# Redesigning an antibody against a four-helix bundle

The target is a four-helix bundle protein from the Bacteroidota/Chlorobiota group, possibly one domain of a larger protein. The site is a helical surface where hydrophobic side chains lie among charged ones. Every structure and outcome here is computed, and none is measured.

Target sequence: MSLQNTFVQRTKLFVINVIKLYKELPNTTEAQIIGRQWVRCSSSVGANYRAACRARSQKEFSAKLSIVAEEADESIFWMEILIGVEIMSMEKLNYVFKEARKF

Starting antibody Fv: VH: EVQLLESGGGVVQPGGSLRLSCAASGFTFSNHDMNWVRQAPGRGLEWVSAIDFVTDITYYADSVKGRFTISRDNSKNTLYLQMNSLRAEDTAVYYCAKDLQGYNVTNIEENKEYWGQGTLVTVSS VL: DIVMTQSPLSLPVTPGEPASISCRSSQSLSEYELFTDLDWYLQKPGQSPQLLIYLVSIRASGVPDRFSGSGSGTDFTLKISRVEAEDVGVYYCMQDLEAPLTFGQGTRLEIK

Here is the predicted structure of the unmutated complex.
């Protein structure tokens, strides 16, 4: 399996784990608003990484990877917010945070 | 109960080879990053190598890169370290360790870091 | 490589008294405000290392609350509020911000 396909699996697993953690959020308005933003940007990481692997030019590849990096950073931002408002712990978020940092 | 049991250590001459094994039980082996860490006699800890559980991408300390190869066999729940071109400075107790960065969201009780008891490698003329 | 420097390297203590171990990194470990990749390990005599503290201040499972960690940037501290005989061993800090993962030299805690 190519290294490119390996990272497609890695970003997919990241999205799956974000969604699993999202399901653990309380049903309060603030948790659901934050959680939906978190899932949106995290899903975009996976989708755009997959698109980058199918790019037809170096320019398109670079553009897609830039989006991946931006959305991964936004995912980190929302994780920091979840911790800061005490909705979710650093313990629970450790894995997905460390994965997002690699993208 | 998680158990990690290293084996394959011994005495070898410089330039020789050894293959270390780490037999794992008590957790879902394929779901965890695995690491080798060594400790020279009377010295501190030195990270040697890691293998990523998702991708099987391997990482190495500069001191062993090109000479050591980490691998695993998920069907046997066993981690390996192939050590070639051994040097005197490779003399150490070698530990395998599970989850040095601790993660697997789907199985929180398995997200605990564990170390084996170590196996001694002595490289001497 | 990130160099981790511990002090003191030898720490004799009287049971029941506090102990403090310092760790300094050669570059900041605080890339993000909340996730600082600094861990503490204990290796008791004749045993393998065991994780005590991760992410600067979070105690690993089963670690007594007399152990606490603090710090940020390049400066970190492990404190034991009341040392017990079972706390004897060598303490290591470790960074897991980037490969190669690196440990401090170790601090040997002994009962005097």
């Amino acid at each position: 399996m190519s290294l490119q396909n390996t990272f497609v699996q890695r970003t997919k697993l990241f999205v799956i784990n974000v969604i699993k953690l999202y399901k653990e959020l309380p049903n309060t308005t603030e948790a659901q608003i934050i959680g939906r933003q978190w899932v949106r940007c995290s899903s975009s990481v996976g989708a755009n990484y997959r698109a980058a692997c199918r790019a037809r030019s170096q320019k398109e590849f670079s553009a897609k990877l830039s989006i991946v990096a931006e959305e991964a950073d936004e995912s980190i931002f929302w994780m920091e917010i979840l911790i800061g408002v005490e909705i979710m712990s650093m313990e629970k978020l450790n894995y997905v945070f460390k994965e997002a940092r690699k993208f | 109960e998680v158990q990690l049991l290293e084996s394959g250590g011994g005495v070898v001459q410089p330039g020789g080879s050894l293959r270390l094994s780490c037999a794992a039980s008590g957790f879902t082996f394929s779901n965890h990053d695995m690491n080798w860490v060594r400790q020279a006699p009377g010295r501190g800890l030195e990270w040697v190598s890691a293998i990523d559980f998702v991708t099987d991408i391997t990482y190495y300390a500069d001191s062993v890169k090109g000479r050591f190869t980490i691998s695993r066999d998920n069907s046997k729940n066993t981690l390996y370290l192939q050590m070639n071109s051994l040097r005197a400075e490779d003399t150490a107790v070698y530990y395998c360790a599970k989850d040095l960065q601790g993660y697997n969201v789907t199985n929180i009780e398995e997200n605990k870091e564990y170390w084996g008891q170590g196996t001694l490698v002595t490289v001497s003329s | 490589d990130i160099v981790m420097t511990q002090s003191p390297l030898s720490l004799p203590v009287t049971p029941g008294e506090p102990a403090s171990i310092s760790c300094r990194s050669s570059q900041s470990l605080s890339e993000y405000e909340l996730f600082t990749d600094l861990d503490w390990y204990l290796q008791k005599p004749g045993q393998s290392p065991q994780l005590l503290i991760y992410l600067v201040s979070i105690r690993a499972s089963g670690v007594p609350d007399r152990f606490s960690g603090s710090g940020s940037g390049t400066d970190f501290t492990l404190k034991i509020s009341r040392v017990e005989a079972e706390d004897v061993g060598v303490y290591y800090c470790m960074q897991d911000l980037e490969a190669p993962l690196t440990f401090g030299q170790g601090t040997r805690l002994e009962i005097k």

Numbering is sequential along each chain. Antibody residues are marked heavy-chain or light-chain, and unmarked residues are the target's. Initially, the heavy chain reaches T6, R10, L13, N17, K20, L21 and Y95, while the light chain covers a hydrophobic patch around I83, M90 and F97 and pairs with K98 and R101. Each mutant is compared with the parent sequence, the best design so far.

## 1. What does heavy-chain T55->D + light-chain E31->L + D96->W do?

Result: It ranks far worse, with no reliable binding mode predicted. In the parent sequence, heavy-chain T55 in CDR-H2 touches T6 and R10, light-chain E31 grazes R101, and light-chain D96 in CDR-L3 forms a salt bridge with K98. Removing acids beside these basic residues may be the cost.

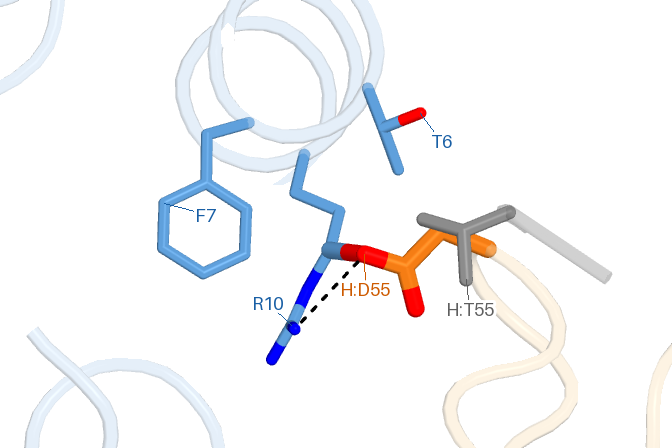
Heavy-chain T55->D near T6, F7 and R10, with the old side chain gray, the new one orange and target residues blue. In every panel, a dashed line is a polar contact in that particular model; the text counts only contacts that most of the models share.

## 2. How does heavy-chain Y103->R + light-chain Y32->F + Y54->E fare?

Result: This mutant ranks much lower and cannot be placed confidently. Heavy-chain Y103 brushed Y95, light-chain Y32 in CDR-L1 lay against I76, F97 and R101, and framework light-chain Y54 hydrogen-bonded to E91. A glutamate facing E91 could be repelled.

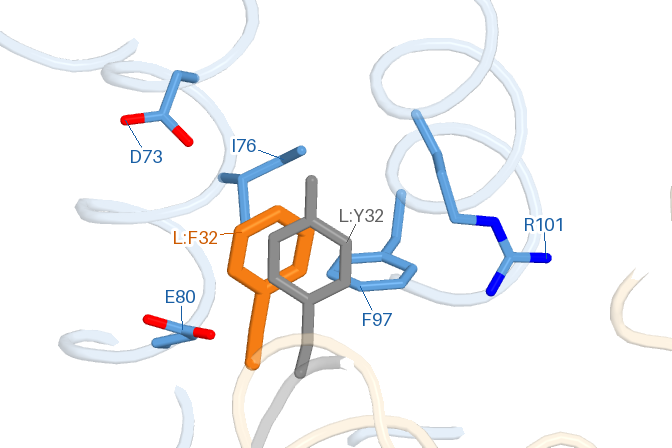
Light-chain Y32->F, laid onto the earlier pose, near I76, F97 and R101.

## 3. What comes of heavy-chain T55->D + Y103->Q + light-chain L34->Y?

Result: The mutant ranks better and becomes the parent sequence. Heavy-chain D55 keeps T6 and now forms a salt bridge with R10. The larger light-chain Y34 retains E80 and I83 and extends to M90, while heavy-chain Q103 makes only glancing contacts. Charge pairing and wider hydrophobic coverage may both contribute.

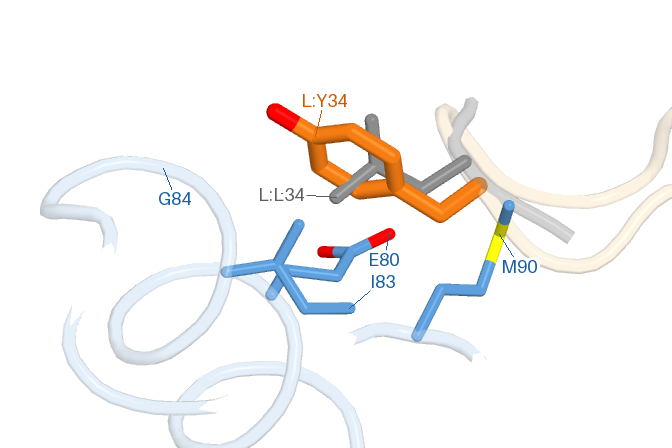
Light-chain L34->Y beside E80, I83 and M90.

## 4. What about heavy-chain N104->S + light-chain L55->I?

Result: The pair is expected to hurt. Light-chain L55 in CDR-L2 touches M90 and N94, but isoleucine, branching nearer the backbone, keeps only N94. Heavy-chain S104 loses a faint contact with Y95, and heavy-chain D55 loses its bridge to R10.

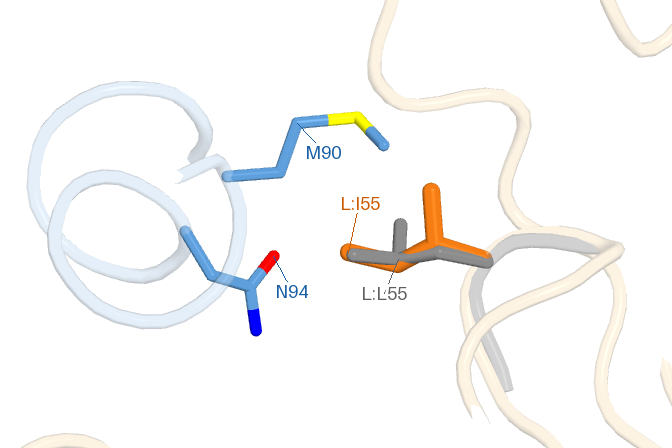
Light-chain L55->I near M90 and N94.

## 5. Where does light-chain Y32->R + D37->H + I58->L rank?

Result: It ranks far lower. Light-chain R32 gains a salt bridge with D73, and light-chain L58 adds E91 to its M90 contact. However, light-chain H37 merely touches K98, where the CDR-L1 aspartate bridged both K98 and R101. That loss may outweigh the gains.

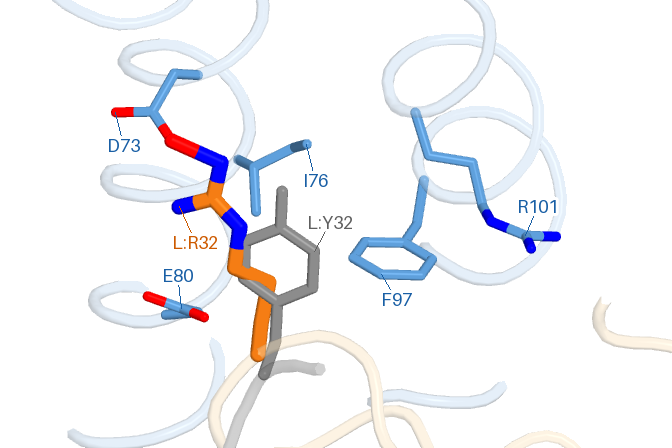
Light-chain Y32->R near D73, I76, E80 and F97.

## 6. What follows from light-chain Y34->V + L55->Y + L97->G?

Result: These replacements are expected to hurt badly, and the predicted docking is uncertain. Valine probably cannot span E80, I83 and M90 as tyrosine did. The new tyrosine may crowd M90 and N94, and glycine removes the side chain that met R101.

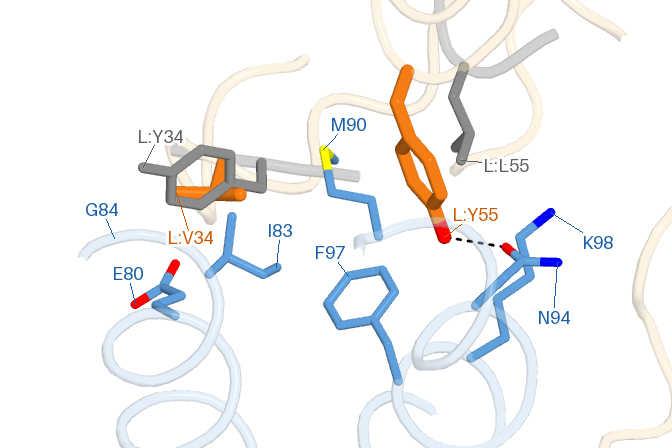
Light-chain Y34->V + L55->Y near I83, M90 and N94.

## 7. How does light-chain Y32->D + D37->N + L55->I compare?

Result: It ranks much worse, without a dependable pose. Aspartate seems a poor substitute for a ring against I76 and F97, and asparagine lacks the charge that paired with K98 and R101. The isoleucine has already appeared in a lower-ranked mutant.

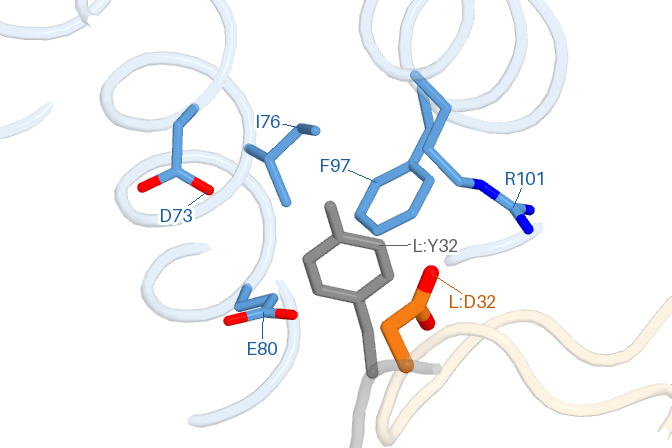
Light-chain Y32->D near D73, I76 and F97.

## 8. What does light-chain F35->Y + D96->G change?

Result: The mutant ranks lower. Light-chain F35 in CDR-L1 nestles among I83, M90, L93, N94 and F97. Tyrosine trades I83, L93 and N94 for K98 and R101, perhaps because its hydroxyl suits the hydrophobic patch poorly. Glycine also gives up the salt bridge with K98.

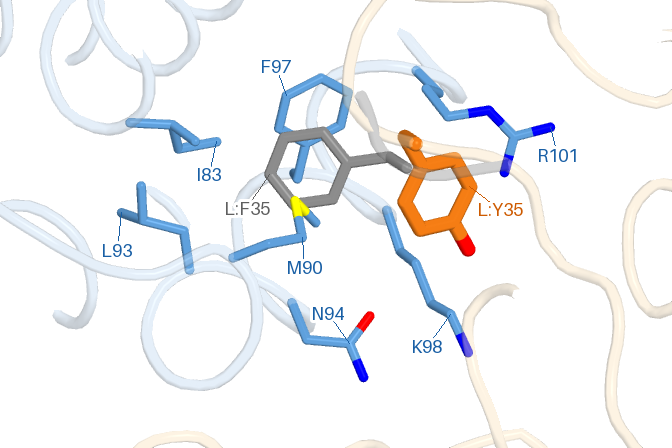
Light-chain F35->Y among I83, M90, F97 and K98.

## 9. What happens with heavy-chain G102->Y + light-chain Y34->V + F35->L?

Result: The combination ranks far worse, and its placement is unresolved. Both light-chain rings over I83 and M90 give way to smaller side chains, probably leaving the patch underfilled. Heavy-chain G102, which skimmed K98, may lack room for tyrosine.

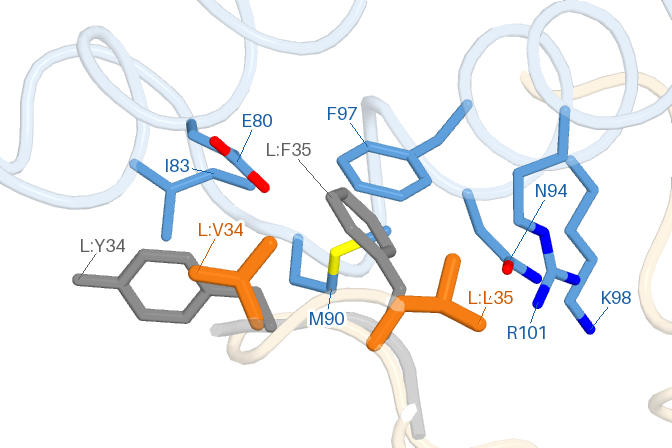
Light-chain F35->L + Y34->V near I83, M90 and F97.

## 10. How does heavy-chain Q103->T + light-chain Y32->L + L55->Q do?

Result: It is expected to hurt. Heavy-chain T103 in CDR-H3 gains contact with L13 and a backbone hydrogen bond to N17. But light-chain L32 no longer holds I76 or F97, and the polar light-chain Q55 only grazes M90 and N94. Lost hydrophobic contact is a plausible cause.

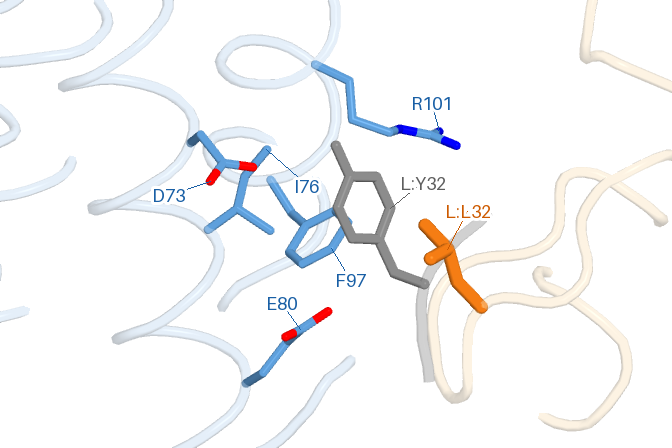
Light-chain Y32->L near I76 and F97.

## 11. What is the effect of heavy-chain Q101->N + light-chain I58->V?

Result: The pair is expected to help and is carried forward. Both replacements shorten a side chain. Heavy-chain N101 in CDR-H3 keeps the backbone hydrogen bond to K98. Light-chain V58 in CDR-L2 meets E91 instead of M90, and light-chain Y54 also settles against E91. These small shifts do not clearly explain the gain.

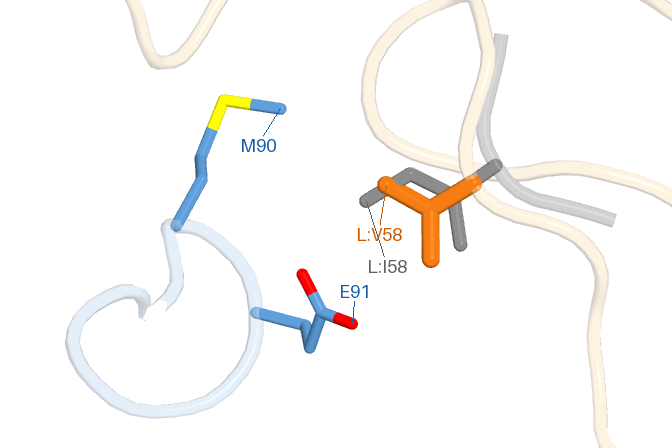
Light-chain I58->V beside M90 and E91.

## 12. Where does heavy-chain F53->Q + N101->S + light-chain F35->I land?

Result: It ranks worse. Heavy-chain Q53 swaps ring contact with Y95 for a hydrogen bond, and heavy-chain S101 keeps the backbone bond to K98. Light-chain I35 misses L93 and N94, suggesting a poorer fit than phenylalanine. The CDR-H2 salt bridges from heavy-chain D52 to K102 and heavy-chain D55 to R10 also disappear.

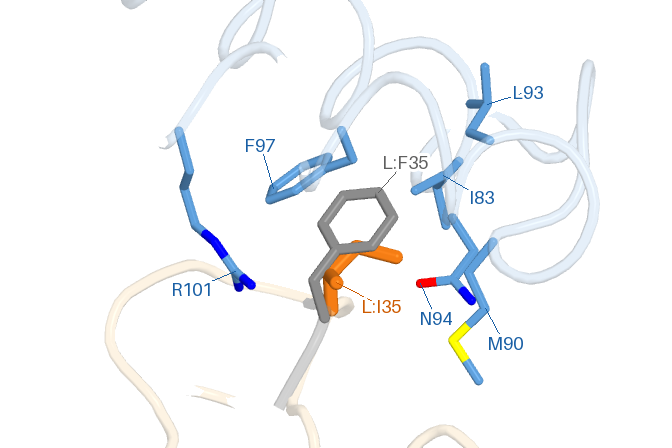
Light-chain F35->I among I83, M90, L93 and F97.

## 13. What about heavy-chain V54->D + N101->S + light-chain Y34->E?

Result: This mutant ranks far lower. Light-chain E34 loses M90 and puts a negative charge beside E80, which is probably unfavorable. Heavy-chain D54 touches T6 instead of R10 and L13, while heavy-chain S101 still hydrogen-bonds to K98. Heavy-chain D33 gains bridges to R10 and K102, but heavy-chain D55 loses its own.

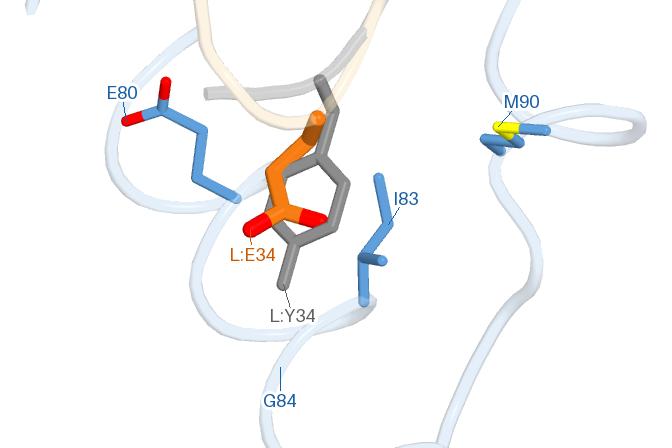
Light-chain Y34->E beside E80, I83 and M90.

## 14. What does heavy-chain T106->L + light-chain E33->P do?

Result: It ranks about the same, so the parent sequence stays. Heavy-chain L106 in CDR-H3 extends from K20 to E24, and light-chain P33 rests on E80, removing a like-charge pairing. Those apparent gains may be offset by the bridges lost from heavy-chain D52 to K102 and heavy-chain D55 to R10.

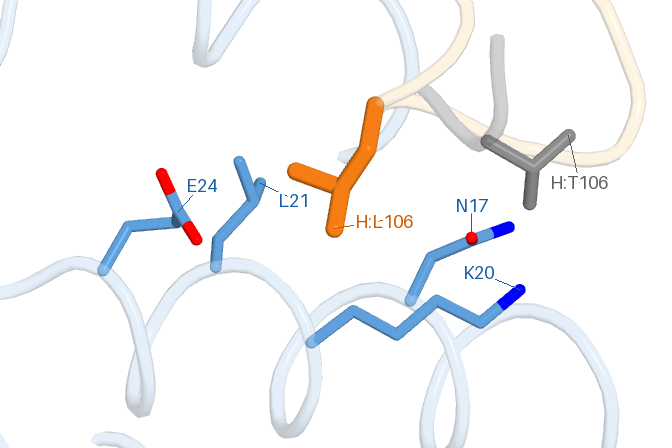
Heavy-chain T106->L near K20 and E24.

## 15. How does heavy-chain D55->Y + V105->Q + light-chain D96->Y fare?

Result: It is expected to hurt greatly. Heavy-chain Y55 touches F7 and light-chain Y96 touches K98, but neither can form the salt bridge its aspartate made. Heavy-chain V105 fitted against N17, L21 and Y95, whereas the polar glutamine only brushes Y95.

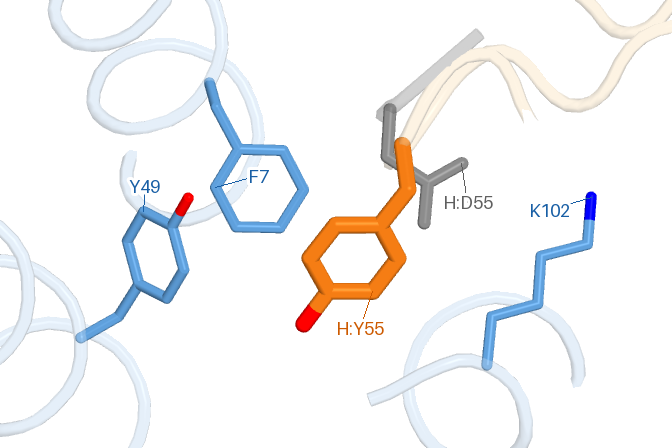
Heavy-chain D55->Y near F7, Y49 and K102, with the old antibody laid onto the new pose.

## 16. What comes of light-chain F35->V + Y54->F?

Result: The pair ranks much lower, with no trustworthy complex predicted. Valine is probably too small to fill the space among I83, M90, L93 and F97. Phenylalanine also removes a hydroxyl near E91, so the cause remains open.

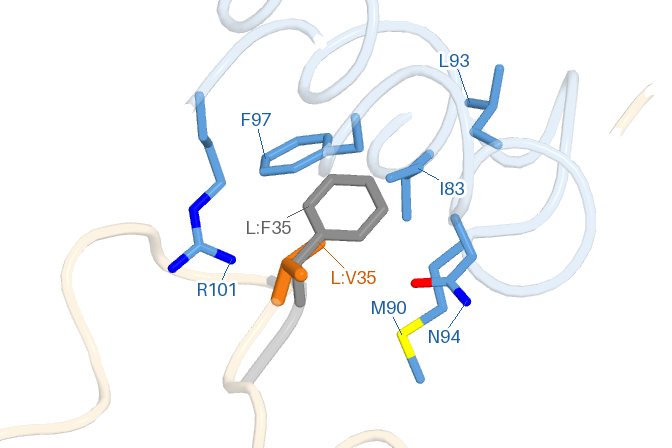
Light-chain F35->V among I83, M90, L93 and F97.

## 17. How does heavy-chain N101->Q + light-chain Y54->H + D96->Y compare?

Result: It ranks far worse. The restored heavy-chain Q101 keeps the backbone bond to K98, but light-chain H54 loses hold of E91, and light-chain Y96 again replaces a salt bridge with simple contact. Every mutant lacking light-chain D96 has ranked lower, suggesting that its charge matters.

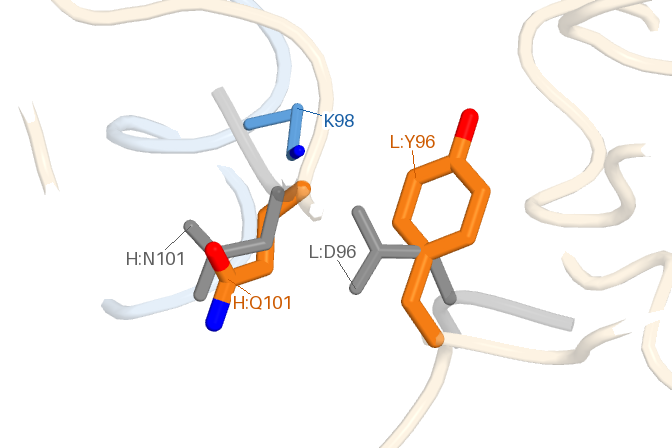
Light-chain D96->Y + heavy-chain N101->Q around K98.

## 18. What happens with heavy-chain H32->Y + N104->D + T106->L?

Result: The mutant ranks higher and is kept. Heavy-chain N104 only skimmed Y95, but aspartate forms a salt bridge with K20, and heavy-chain L106 again reaches E24. Heavy-chain Q103 gains L13 and a backbone bond to N17, while heavy-chain N101 trades K98 for Y95. Position 32 in CDR-H1 has no stable target contact before or after. The new charge pair is a plausible contributor, though it is never tested alone.

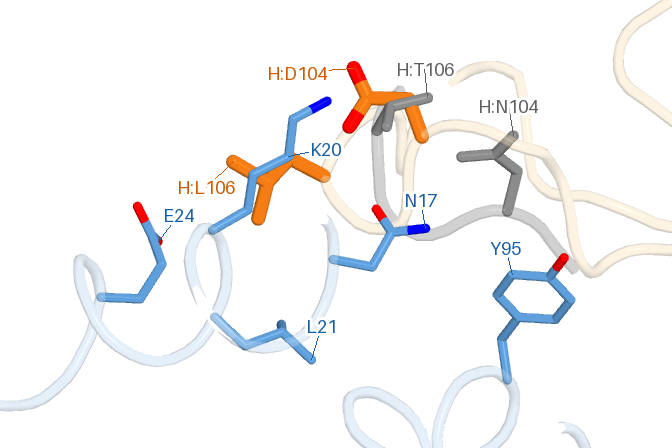
Heavy-chain T106->L + N104->D near N17, K20 and E24.

## The resulting design

Mutant 18 is the best overall, ranking far above the start with a confidently predicted interface. It carries heavy-chain H32->Y + T55->D + Q101->N + Y103->Q + N104->D + T106->L and light-chain L34->Y + I58->V.

Final sequence: VH: EVQLLESGGGVVQPGGSLRLSCAASGFTFSNYDMNWVRQAPGRGLEWVSAIDFVDDITYYADSVKGRFTISRDNSKNTLYLQMNSLRAEDTAVYYCAKDLNGQDVLNIEENKEYWGQGTLVTVSS VL: DIVMTQSPLSLPVTPGEPASISCRSSQSLSEYEYFTDLDWYLQKPGQSPQLLIYLVSVRASGVPDRFSGSGSGTDFTLKISRVEAEDVGVYYCMQDLEAPLTFGQGTRLEIK

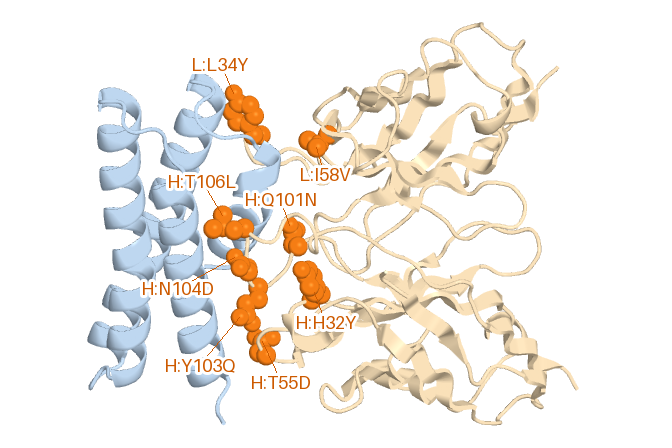
The final complex, with the target pale blue, the antibody pale orange and the changed side chains as orange spheres.

## What does this target want from a binder?

Because replacements always came in groups, each preference is an inference. The predictions favor aromatic CDR-L1 side chains over the hydrophobic patch: light-chain Y32 on I76 and F97, light-chain Y34 across E80, I83 and M90, and light-chain F35 among I83, M90, L93 and F97. Nearby, they favor light-chain L55 against M90 and N94, and light-chain Y54 and V58 against E91.

They also favor aspartates facing the basic residues: light-chain D37 at K98 and R101, light-chain D96 at K98, heavy-chain D52 and D55 at R10, and heavy-chain D104 at K20. Heavy-chain F53 and V105 supply hydrophobic contact around L13, L21 and Y95.

The predictions argue against removing those aspartates, shrinking the light-chain rings, or introducing acidic side chains beside E80 or E91. Even mutants with subtle ring swaps rank lower, and a new salt bridge is not expected to help much when established contacts are lost with it.